Designing a minibinder against a Natrialbaceae response regulator receiver protein

The target is a response regulator receiver protein from Natrialbaceae, possibly a single domain of it, and the binder is a 72-residue miniprotein.

Target sequence: MSDPTYVGDILLIEDNPGDVRLTHEMFTEAGMYGTHYVANDGDDAVDFLHRRGDYGDAPRPNLILLDWYFPNTSGRTVLQAIKRDASLQHIPVVVLTGVLSEFHDLQSEQPGADAYVLKPIEPADLRRIVDEFSLGQELV

Starting design: MTKNEQKKKVDEWLDEFFDELQEKSDEKISKELVLELMREMSNKRKDWLNGKIDLEEFEKYYEEKMKAVKAQ

In silico complex, binder last:
């Protein structure tokens, strides 16, 4: 039995309620805990990150999980907004996609994400992310 | 049906399946099995997204799994 790991404030940018639930369960299975925030579209995500409107008290997330496909806003638009903003560009962004060709093609795009994961995200992916970006703090 | 329309239907099936699993979680289906079934359905959707199975094959899989879960 491993000790739980606190990973801080996590922004999940995902429009599918099922994928949101599965992602939360994968964090729990990995023993990784934190405050999860969900934005269901790219404009809402950008408002969260810039603390606009009702988000005036929103934290700066320690990790952003960005689903690449939205009906209304492309993941590329959101990624660019994050990576081209000096106040946000240091936040790790992990792009999620269920499409193999996107997974391969996206790794050559600029600006690029910090990591890429094929959906569904698994506990092993989360452990790799936490380790790679030094996000975890062991809870005792 | 366009690919976008198919994706919307597939996503709706996934949401319905997860709702049924959550309703039965920890009472009629263990939390561990709920998570495994969620993972399996998500992986099957990935198979459809990547062309390993077509929409009819995914629907058949969904209906068999949903029937089994509802029988619990």
């Amino acid at each position: 039995m491993s000790d739980p790991t606190y990973v801080g404030d996590i922004l999940l940018i995902e429009d599918n309620p099922g994928d949101v639930r599965l992602t939360h369960e994968m964090f729990t299975e990995a023993g990784m805990y934190g405050t999860h925030y969900v934005a269901n579209d790219g404009d809402d995500a950008v408002d969260f990150l810039h603390r606009r409107g009702d988000y005036g008290d929103a934290p700066r997330p320690n990790l952003i999980l960005l689903d690449w496909y939205f009906p209304n806003t492309s993941g590329r638009t959101v990624l660019q907004a994050i990576k081209r903003d000096a106040s946000l560009q240091h936040i790790p962004v992990v792009v999620l996609t269920g499409v193999l060709s996107e997974f391969h093609d996206l790794q050559s795009e600029q600006p690029g994400a910090d990591a890429y994961v094929l959906k569904p995200i698994e506990p092993a992916d989360l452990r790799r992310i936490v380790d790679e970006f030094s996000l975890g703090q062991e809870l005792v | 049906m366009t690919k976008n329309e198919q994706k919307k239907k597939v996503d709706e099936w996934l949401d319905e399946f997860f709702d049924e699993l959550q309703e039965k979680s920890d009472e009629k289906i263990s939390k561990e099995l709920v998570l495994e079934l969620m993972r399996e359905m998500s992986n099957k959707r990935k198979d459809w997204l990547n062309g390993k199975i077509d929409l009819e094959e995914f629907e058949k899989y969904y209906e068999e799994k949903m029937k089994a879960v509802k029988a619990q």

The starting design rests two helices against the target. Helix 1 runs past the target's Tyr69, Asn16, Gly18 and Arg21. Helix 2 crosses the target helix bearing Glu25, Met26 and Glu29, then reaches the loops around Pro120 and Gly98. All structures and changes in binding described here come from computer prediction, not from laboratory measurement. Each round makes substitutions in the current lead, the best design so far, and is judged against it.

Round 1. Changing the binder's Arg39 to Leu, in helix 2, is predicted to be helpful. The arginine touches the target's Met26 and forms salt bridges with Glu29 and Glu122. Leucine gives up those charge pairs and settles against the target's Leu22, Met26 and Pro120. Covering this nonpolar patch is probably worth more than salt bridges that compete with water. The variant becomes the current lead.

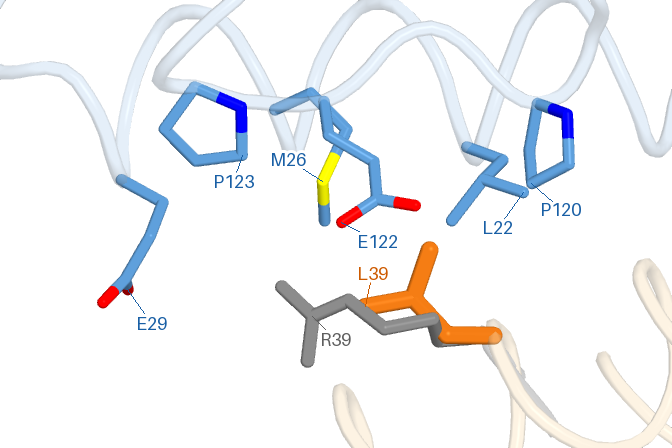
Arg39 to Leu near the target's Leu22, Met26, Glu29, Pro120 and Glu122, with the old side chain gray, the new one orange and target residues blue. Throughout, dashed lines are the polar contacts of just the one model drawn; the description keeps to bonds found in a majority of the models.

Round 2. Lys7 to Phe, in helix 1, is predicted to be very harmful. The lysine lies against the target's Tyr69, whereas phenylalanine finds no lasting contact. The binder's Leu14 and Phe18 also lose touch with the target's Gly18 and Leu22, respectively. A flexible chain may reach the tyrosine where a rigid ring cannot.

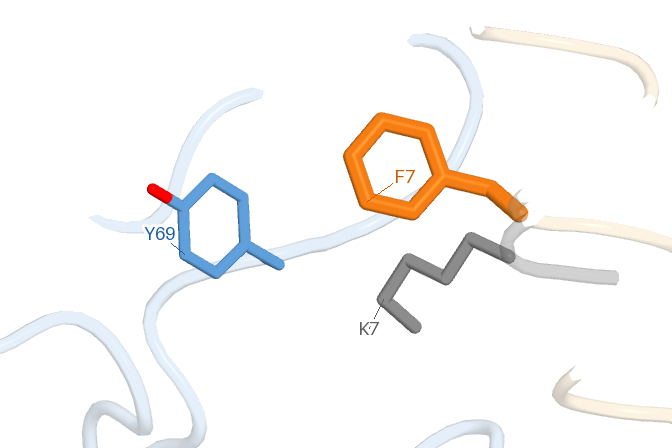
Lys7 to Phe beside the target's Tyr69.

Round 3. Together, Asn4 to Ser, Asp11 to Asn, Gln22 to Lys and Met38 to Tyr are predicted to be severely damaging. In the lead, Asn4 and Asp11 hydrogen-bond to the target's Tyr69 and Asn16, Gln22 grazes Arg21 and Glu25, and Met38 touches Leu22. The variant cannot be placed reliably on the target, so its contacts are unknown and no single substitution can be blamed.

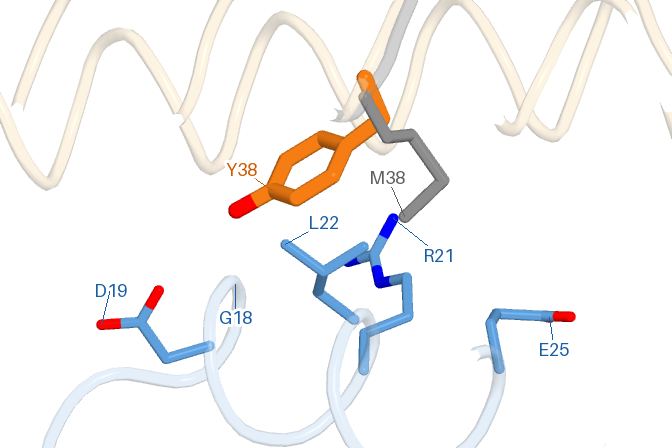
Met38 to Tyr, overlaid on the lead's pose, near the target's Arg21, Leu22 and Glu25.

Round 4. Leu35 to Met, in helix 2, is predicted to be harmful. Leucine rests against the target's Glu25 and Glu29. Methionine keeps Glu25 but trades Glu29 for Met26, while the binder's Phe18 loses the target's Leu22. Leucine's branched shape may fit better, though these modest shifts do not clearly explain the result.

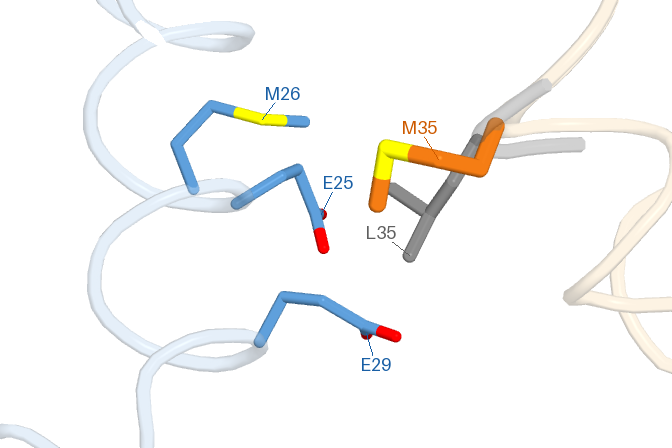
Leu35 to Met among the target's Glu25, Met26 and Glu29.

Round 5. The combination of Asp15 to Lys, Phe18 to Leu, Asp19 to Tyr and Asn50 to His is predicted to be very harmful. No dependable pose emerges. In the lead, the binder's Asp15 hydrogen-bonds to the target's Gly18 backbone, Phe18 covers Gly18 and Leu22, the binder's Asp19 pairs with Arg21, and Asn50 bonds to the backbone of Gly98 and Leu100. Replacing two acids near the target's Arg21, one with a positive residue, is a plausible contributor.

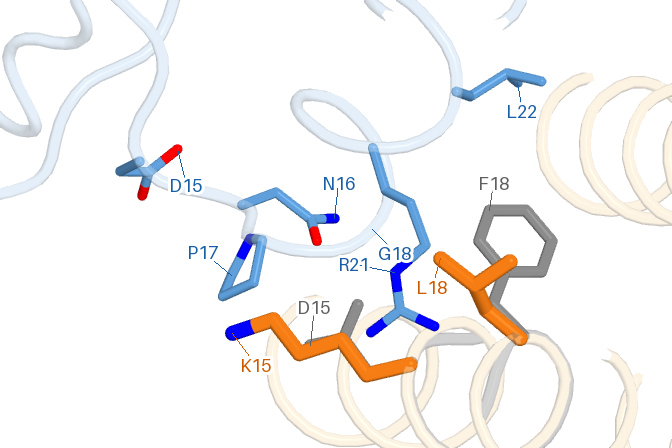
Phe18 to Leu and Asp15 to Lys, overlaid on the lead's pose, near the target's Pro17, Gly18, Arg21 and Leu22.

Round 6. Leu14 to Gln, Asp15 to Tyr, Asn43 to Ala and Leu49 to Trp are jointly predicted to be highly damaging. The original residues meet the target's Gly18, Pro17, Pro120 and the Gly98–Val99 loop, respectively. The variant's placement is uncertain. The new rings could crowd places where the binder approaches the target's backbone, but their effects cannot be separated from the rest.

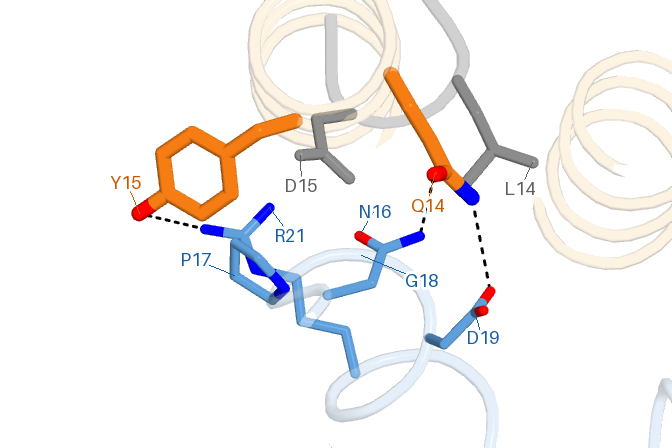
Asp15 to Tyr and Leu14 to Gln near the target's Asn16, Pro17, Gly18 and Arg21.

Round 7. With Asp11 to Tyr, Asp15 to Tyr, Lys46 to Ala and Asn50 to Met, the change is predicted to be very harmful. All the original residues make hydrogen bonds: Asp11 to the target's Asn16, and the others to its backbone at Gly18, Lys119, and Gly98 and Leu100, respectively. Disturbing these anchors on both helices may be why no credible pose remains.

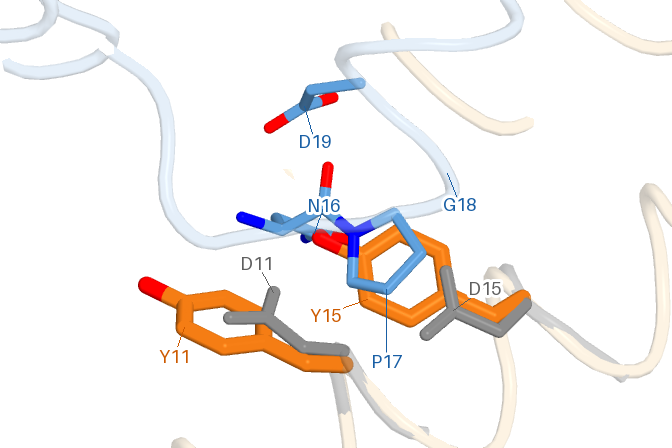
Asp15 to Tyr and Asp11 to Tyr, overlaid on the lead's pose, near the target's Asn16, Pro17 and Gly18.

Round 8. On its own, Phe18 to Trp in helix 1 is predicted to be severely damaging. Phenylalanine lies over the target's Gly18 and Leu22, and with tryptophan the binder has no reliable position. Glycine's lack of a side chain lets a flat ring come close, but the larger indole may exceed the space available.

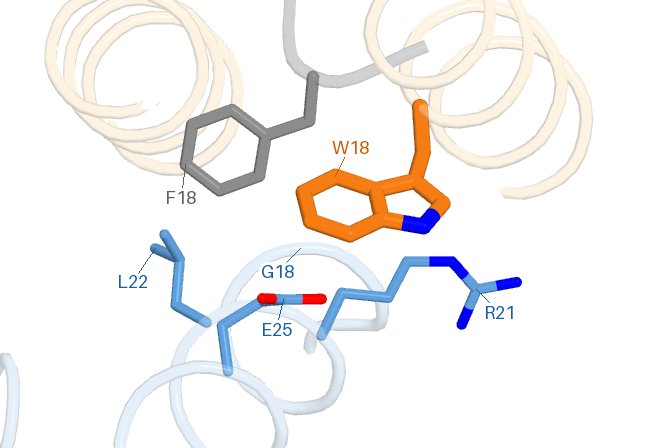
Phe18 to Trp near the target's Gly18, Arg21, Leu22 and Glu25.

Round 9. Met38 to Trp, Leu39 to Trp, Ser42 to Leu and Lys46 to Met, all in helix 2, are predicted to be very harmful as a set. In the lead, the first three cover the target's Leu22, Met26 and Pro120, and Lys46 bonds to the Lys119 backbone. The variant cannot be docked with confidence. Even a nonpolar patch has limited room, and this much added bulk may hold the helix away.

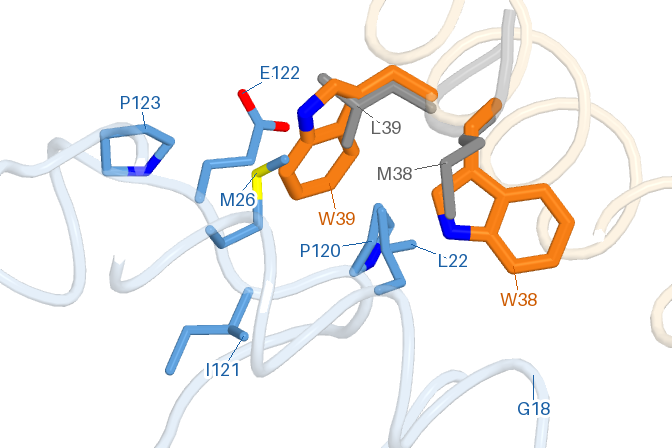
Leu39 to Trp and Met38 to Trp, overlaid on the lead's pose, near the target's Leu22, Met26 and Pro120.

Round 10. Introducing Asp11 to Ser, Phe18 to Asp, Ser42 to Pro and Arg45 to Glu is predicted to be highly damaging. No trustworthy pose results. Aspartate replaces the ring over the target's Gly18 and Leu22, serine may fall short of Asn16, and proline could distort helix 2 beside Pro120. Glu45 would remove a like-charge pairing with the target's Lys119, but also sacrifice the salt bridge to the target's Asp19.

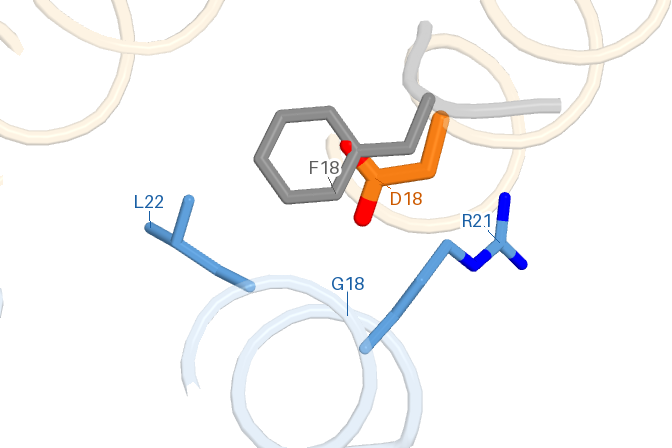
Phe18 to Asp, overlaid on the lead's pose, near the target's Gly18, Arg21 and Leu22.

Round 11. Asn4 to Leu, Asp11 to Arg, Gln22 to Asp and Leu35 to Ala are together predicted to be very harmful. The binding arrangement becomes uncertain. Leu4 cannot supply a side-chain hydrogen bond to the target's Tyr69, Arg11 is much longer than the residue that met Asn16, Asp22 brings negative charge toward Glu25, and Ala35 offers Glu25 and Glu29 little surface. Any of these could contribute.

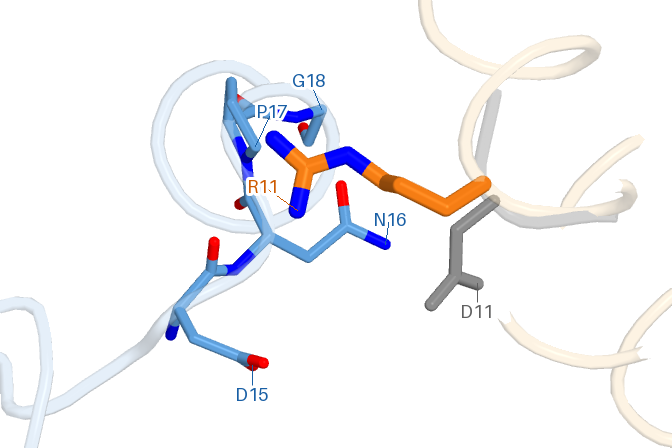
Asp11 to Arg, overlaid on the lead's pose, near the target's Asp15, Asn16 and Pro17.

Round 12. Met38 to Val, in helix 2, is predicted to be severely damaging. Methionine reaches the target's Leu22, while the valine variant has no convincing pose. Valine is shorter and less comfortable in a helix, so this position seems to need the right shape as well as nonpolar character.

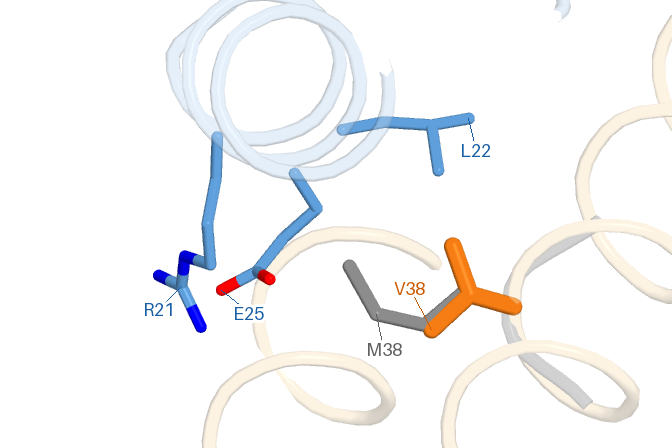
Met38 to Val, overlaid on the lead's pose, near the target's Arg21, Leu22 and Glu25.

Round 13. The single substitution Asn50 to Ser is predicted to be very harmful. Asparagine, late in helix 2, hydrogen-bonds to the target's backbone at Gly98 and Leu100. With serine the complex is no longer modelled reliably, perhaps because a short hydroxyl cannot bridge the loop as an amide does.

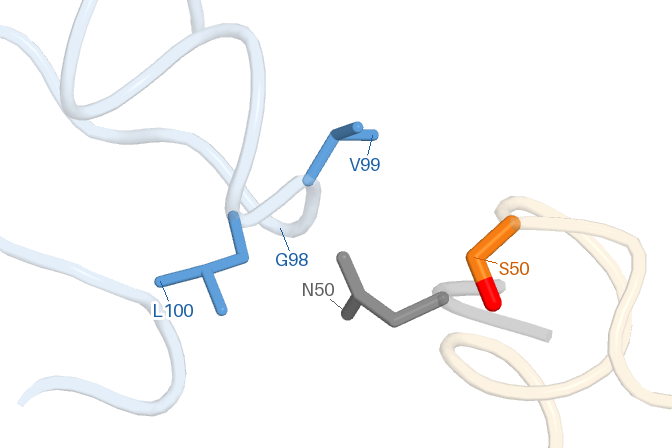
Asn50 to Ser beside the target's Gly98, Val99 and Leu100.

Round 14. Next door, Leu49 to Gln is predicted to be highly damaging. Leucine nestles against the target's Gly98 and Val99, and the glutamine variant cannot be positioned with confidence. A polar amide probably makes a poor cover for this nonpolar spot.

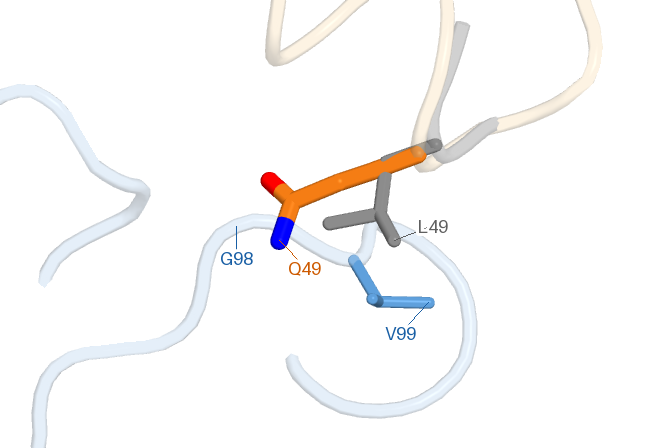
Leu49 to Gln beside the target's Gly98 and Val99.

Round 15. Asp11 to Asn, in helix 1, is predicted to be tolerated, with essentially no change. Asparagine keeps both the hydrogen bond and the close contact with the target's Asn16, although the binder's Leu14 slips off Gly18. Size and hydrogen bonding appear to matter more here than charge, which suggests that the loss in round 3 involved the other substitutions. The lead stays as it is.

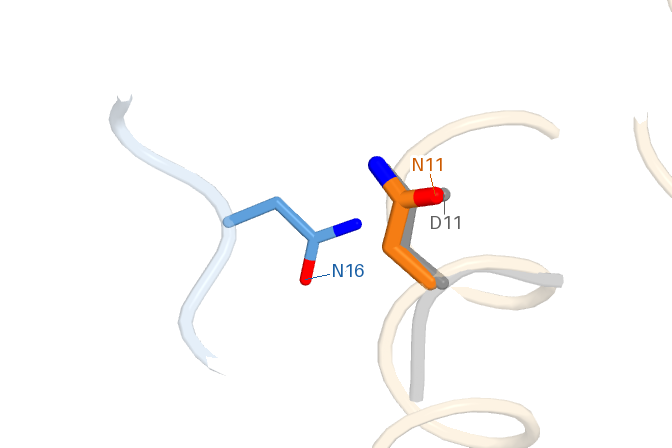
Asp11 to Asn beside the target's Asn16.

Round 16. Leu14 to Gln, Lys31 to Arg, Asn43 to Tyr and Lys46 to Arg are collectively predicted to be strongly advantageous. Gln14 keeps leucine's contact with the target's Gly18 and adds a hydrogen bond to Asn16. Arg31 forms salt bridges with Glu25 and Glu29, where lysine had no stable partner. Tyr43 retains Pro120 and also touches and hydrogen-bonds to Glu122. Arg46 preserves the bond to the Lys119 backbone while shifting from Gly98 to Leu118. Elsewhere, the binder's Lys7 pairs with the target's Asp15 and Met38 gains Glu25, while Phe18 loses Leu22. Extending polar contacts while keeping the old anchors likely explains the gain, though no one substitution can take the credit. All four are carried into the new lead.

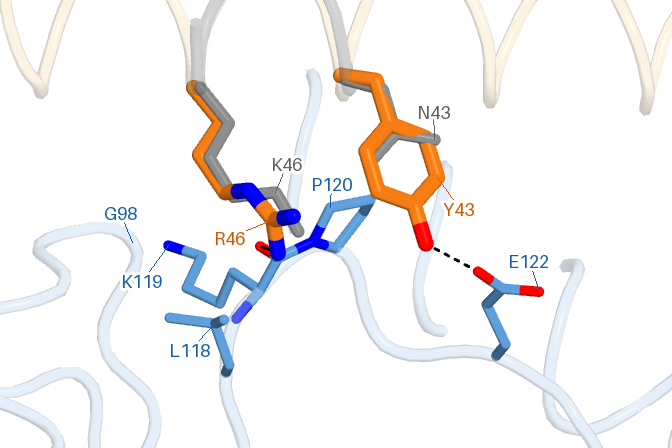
Lys46 to Arg and Asn43 to Tyr near the target's Leu118, Lys119, Pro120 and Glu122.

Round 17. Combining Asn4 to Ser, Asp15 to Glu, Arg31 to Lys and Arg46 to Phe is predicted to be harmful. Ser4 loses the bond to the target's Tyr69, and Lys31 loses the bridges to Glu25 and Glu29. Phe46 lies against Gly98, Lys119 and Pro120 but gives up the backbone hydrogen bond. Glu15 keeps the salt bridge with Arg21, though the binder's Lys7 and Gln22 lose polar links to the target. The new ring contacts apparently do not repay these losses.

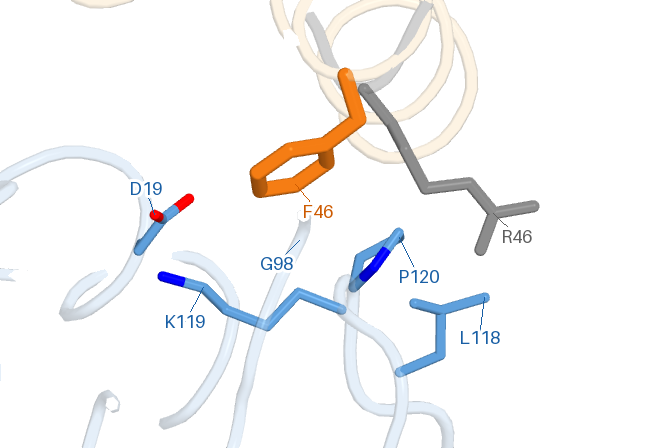
Arg46 to Phe near the target's Gly98, Leu118, Lys119 and Pro120.

Round 18. Lys7 to Leu, Phe18 to Leu, Leu35 to Phe and Leu39 to Ile are predicted to be very damaging in combination. Leu7 loses the target's Asp15 and Tyr69, Leu18 still touches Gly18, and Phe35 trades Glu25 for Met26. Ile39 keeps only Met26, letting go of Leu22, Pro120 and Glu122. The binder's Asp15 also loses its bonds to the target's Arg21. The losses at positions 7 and 39 fit rounds 2 and 1, but neither is isolated here.

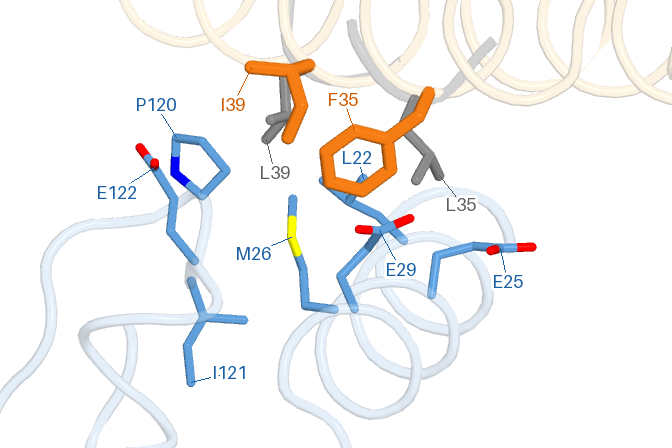
Leu35 to Phe and Leu39 to Ile near the target's Leu22, Glu25, Met26, Glu29 and Pro120.

Round 19. Arg46 to Asp is predicted to be very harmful. Arginine touches the target's Leu118 and bonds to the Lys119 backbone, whereas aspartate only brushes Gly98, Lys119 and Pro120. The binder's Asp15 and Met38 also lose Pro17 and Glu25, although Gln14 gains a bond to the target's Asp19. An acid might seem a natural partner for Lys119, but the contact is with its backbone, which probably calls for a long hydrogen-bond donor.

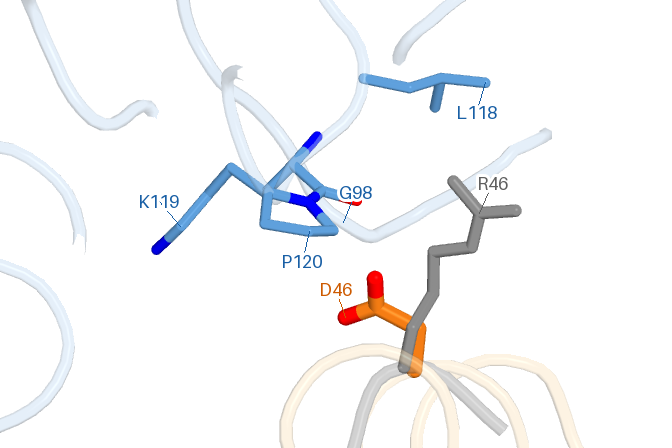
Arg46 to Asp near the target's Gly98, Leu118, Lys119 and Pro120.

The best design is the lead from round 16, which carries Leu14 to Gln, Lys31 to Arg, Arg39 to Leu, Asn43 to Tyr and Lys46 to Arg. It is predicted to bind far better than the starting design, and its interface is modelled with confidence.

Final design: MTKNEQKKKVDEWQDEFFDELQEKSDEKISRELVLELMLEMSYKRRDWLNGKIDLEEFEKYYEEKMKAVKAQ

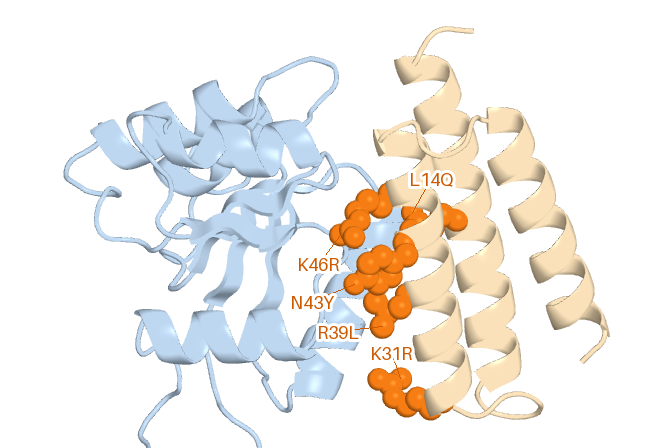
The final complex, with the target pale blue, the binder pale orange and the side chains that differ from the start as orange spheres.

The predictions favor a closely fitted nonpolar center. The target's Leu22, Met26 and Pro120 suit the binder's Met38 and Leu39, with Leu35 alongside. Phe18 covers the target's Gly18, and Leu49 covers Gly98 and Val99.

Around that center, they favor polar side chains of the right reach: Asn50 for the target's Gly98 and Leu100 backbone, Arg46 for its Lys119 backbone, Asp or Asn at position 11 for Asn16, and Lys7 for Tyr69 and the target's Asp15. Gln14, Arg31 and Tyr43, which engage the target's Asn16, Glu25, Glu29 and Glu122, are supported as part of a group with Arg46. The binder's Asp15 and Asp19 complement the target's Arg21, though neither is tested alone.

The predictions argue against Phe at position 7, Trp at 18, Met at 35, Val at 38, Asp at 46, Gln at 49 and Ser at 50. More broadly, they disfavor crowding the nonpolar center or giving up hydrogen bonds to the target's backbone.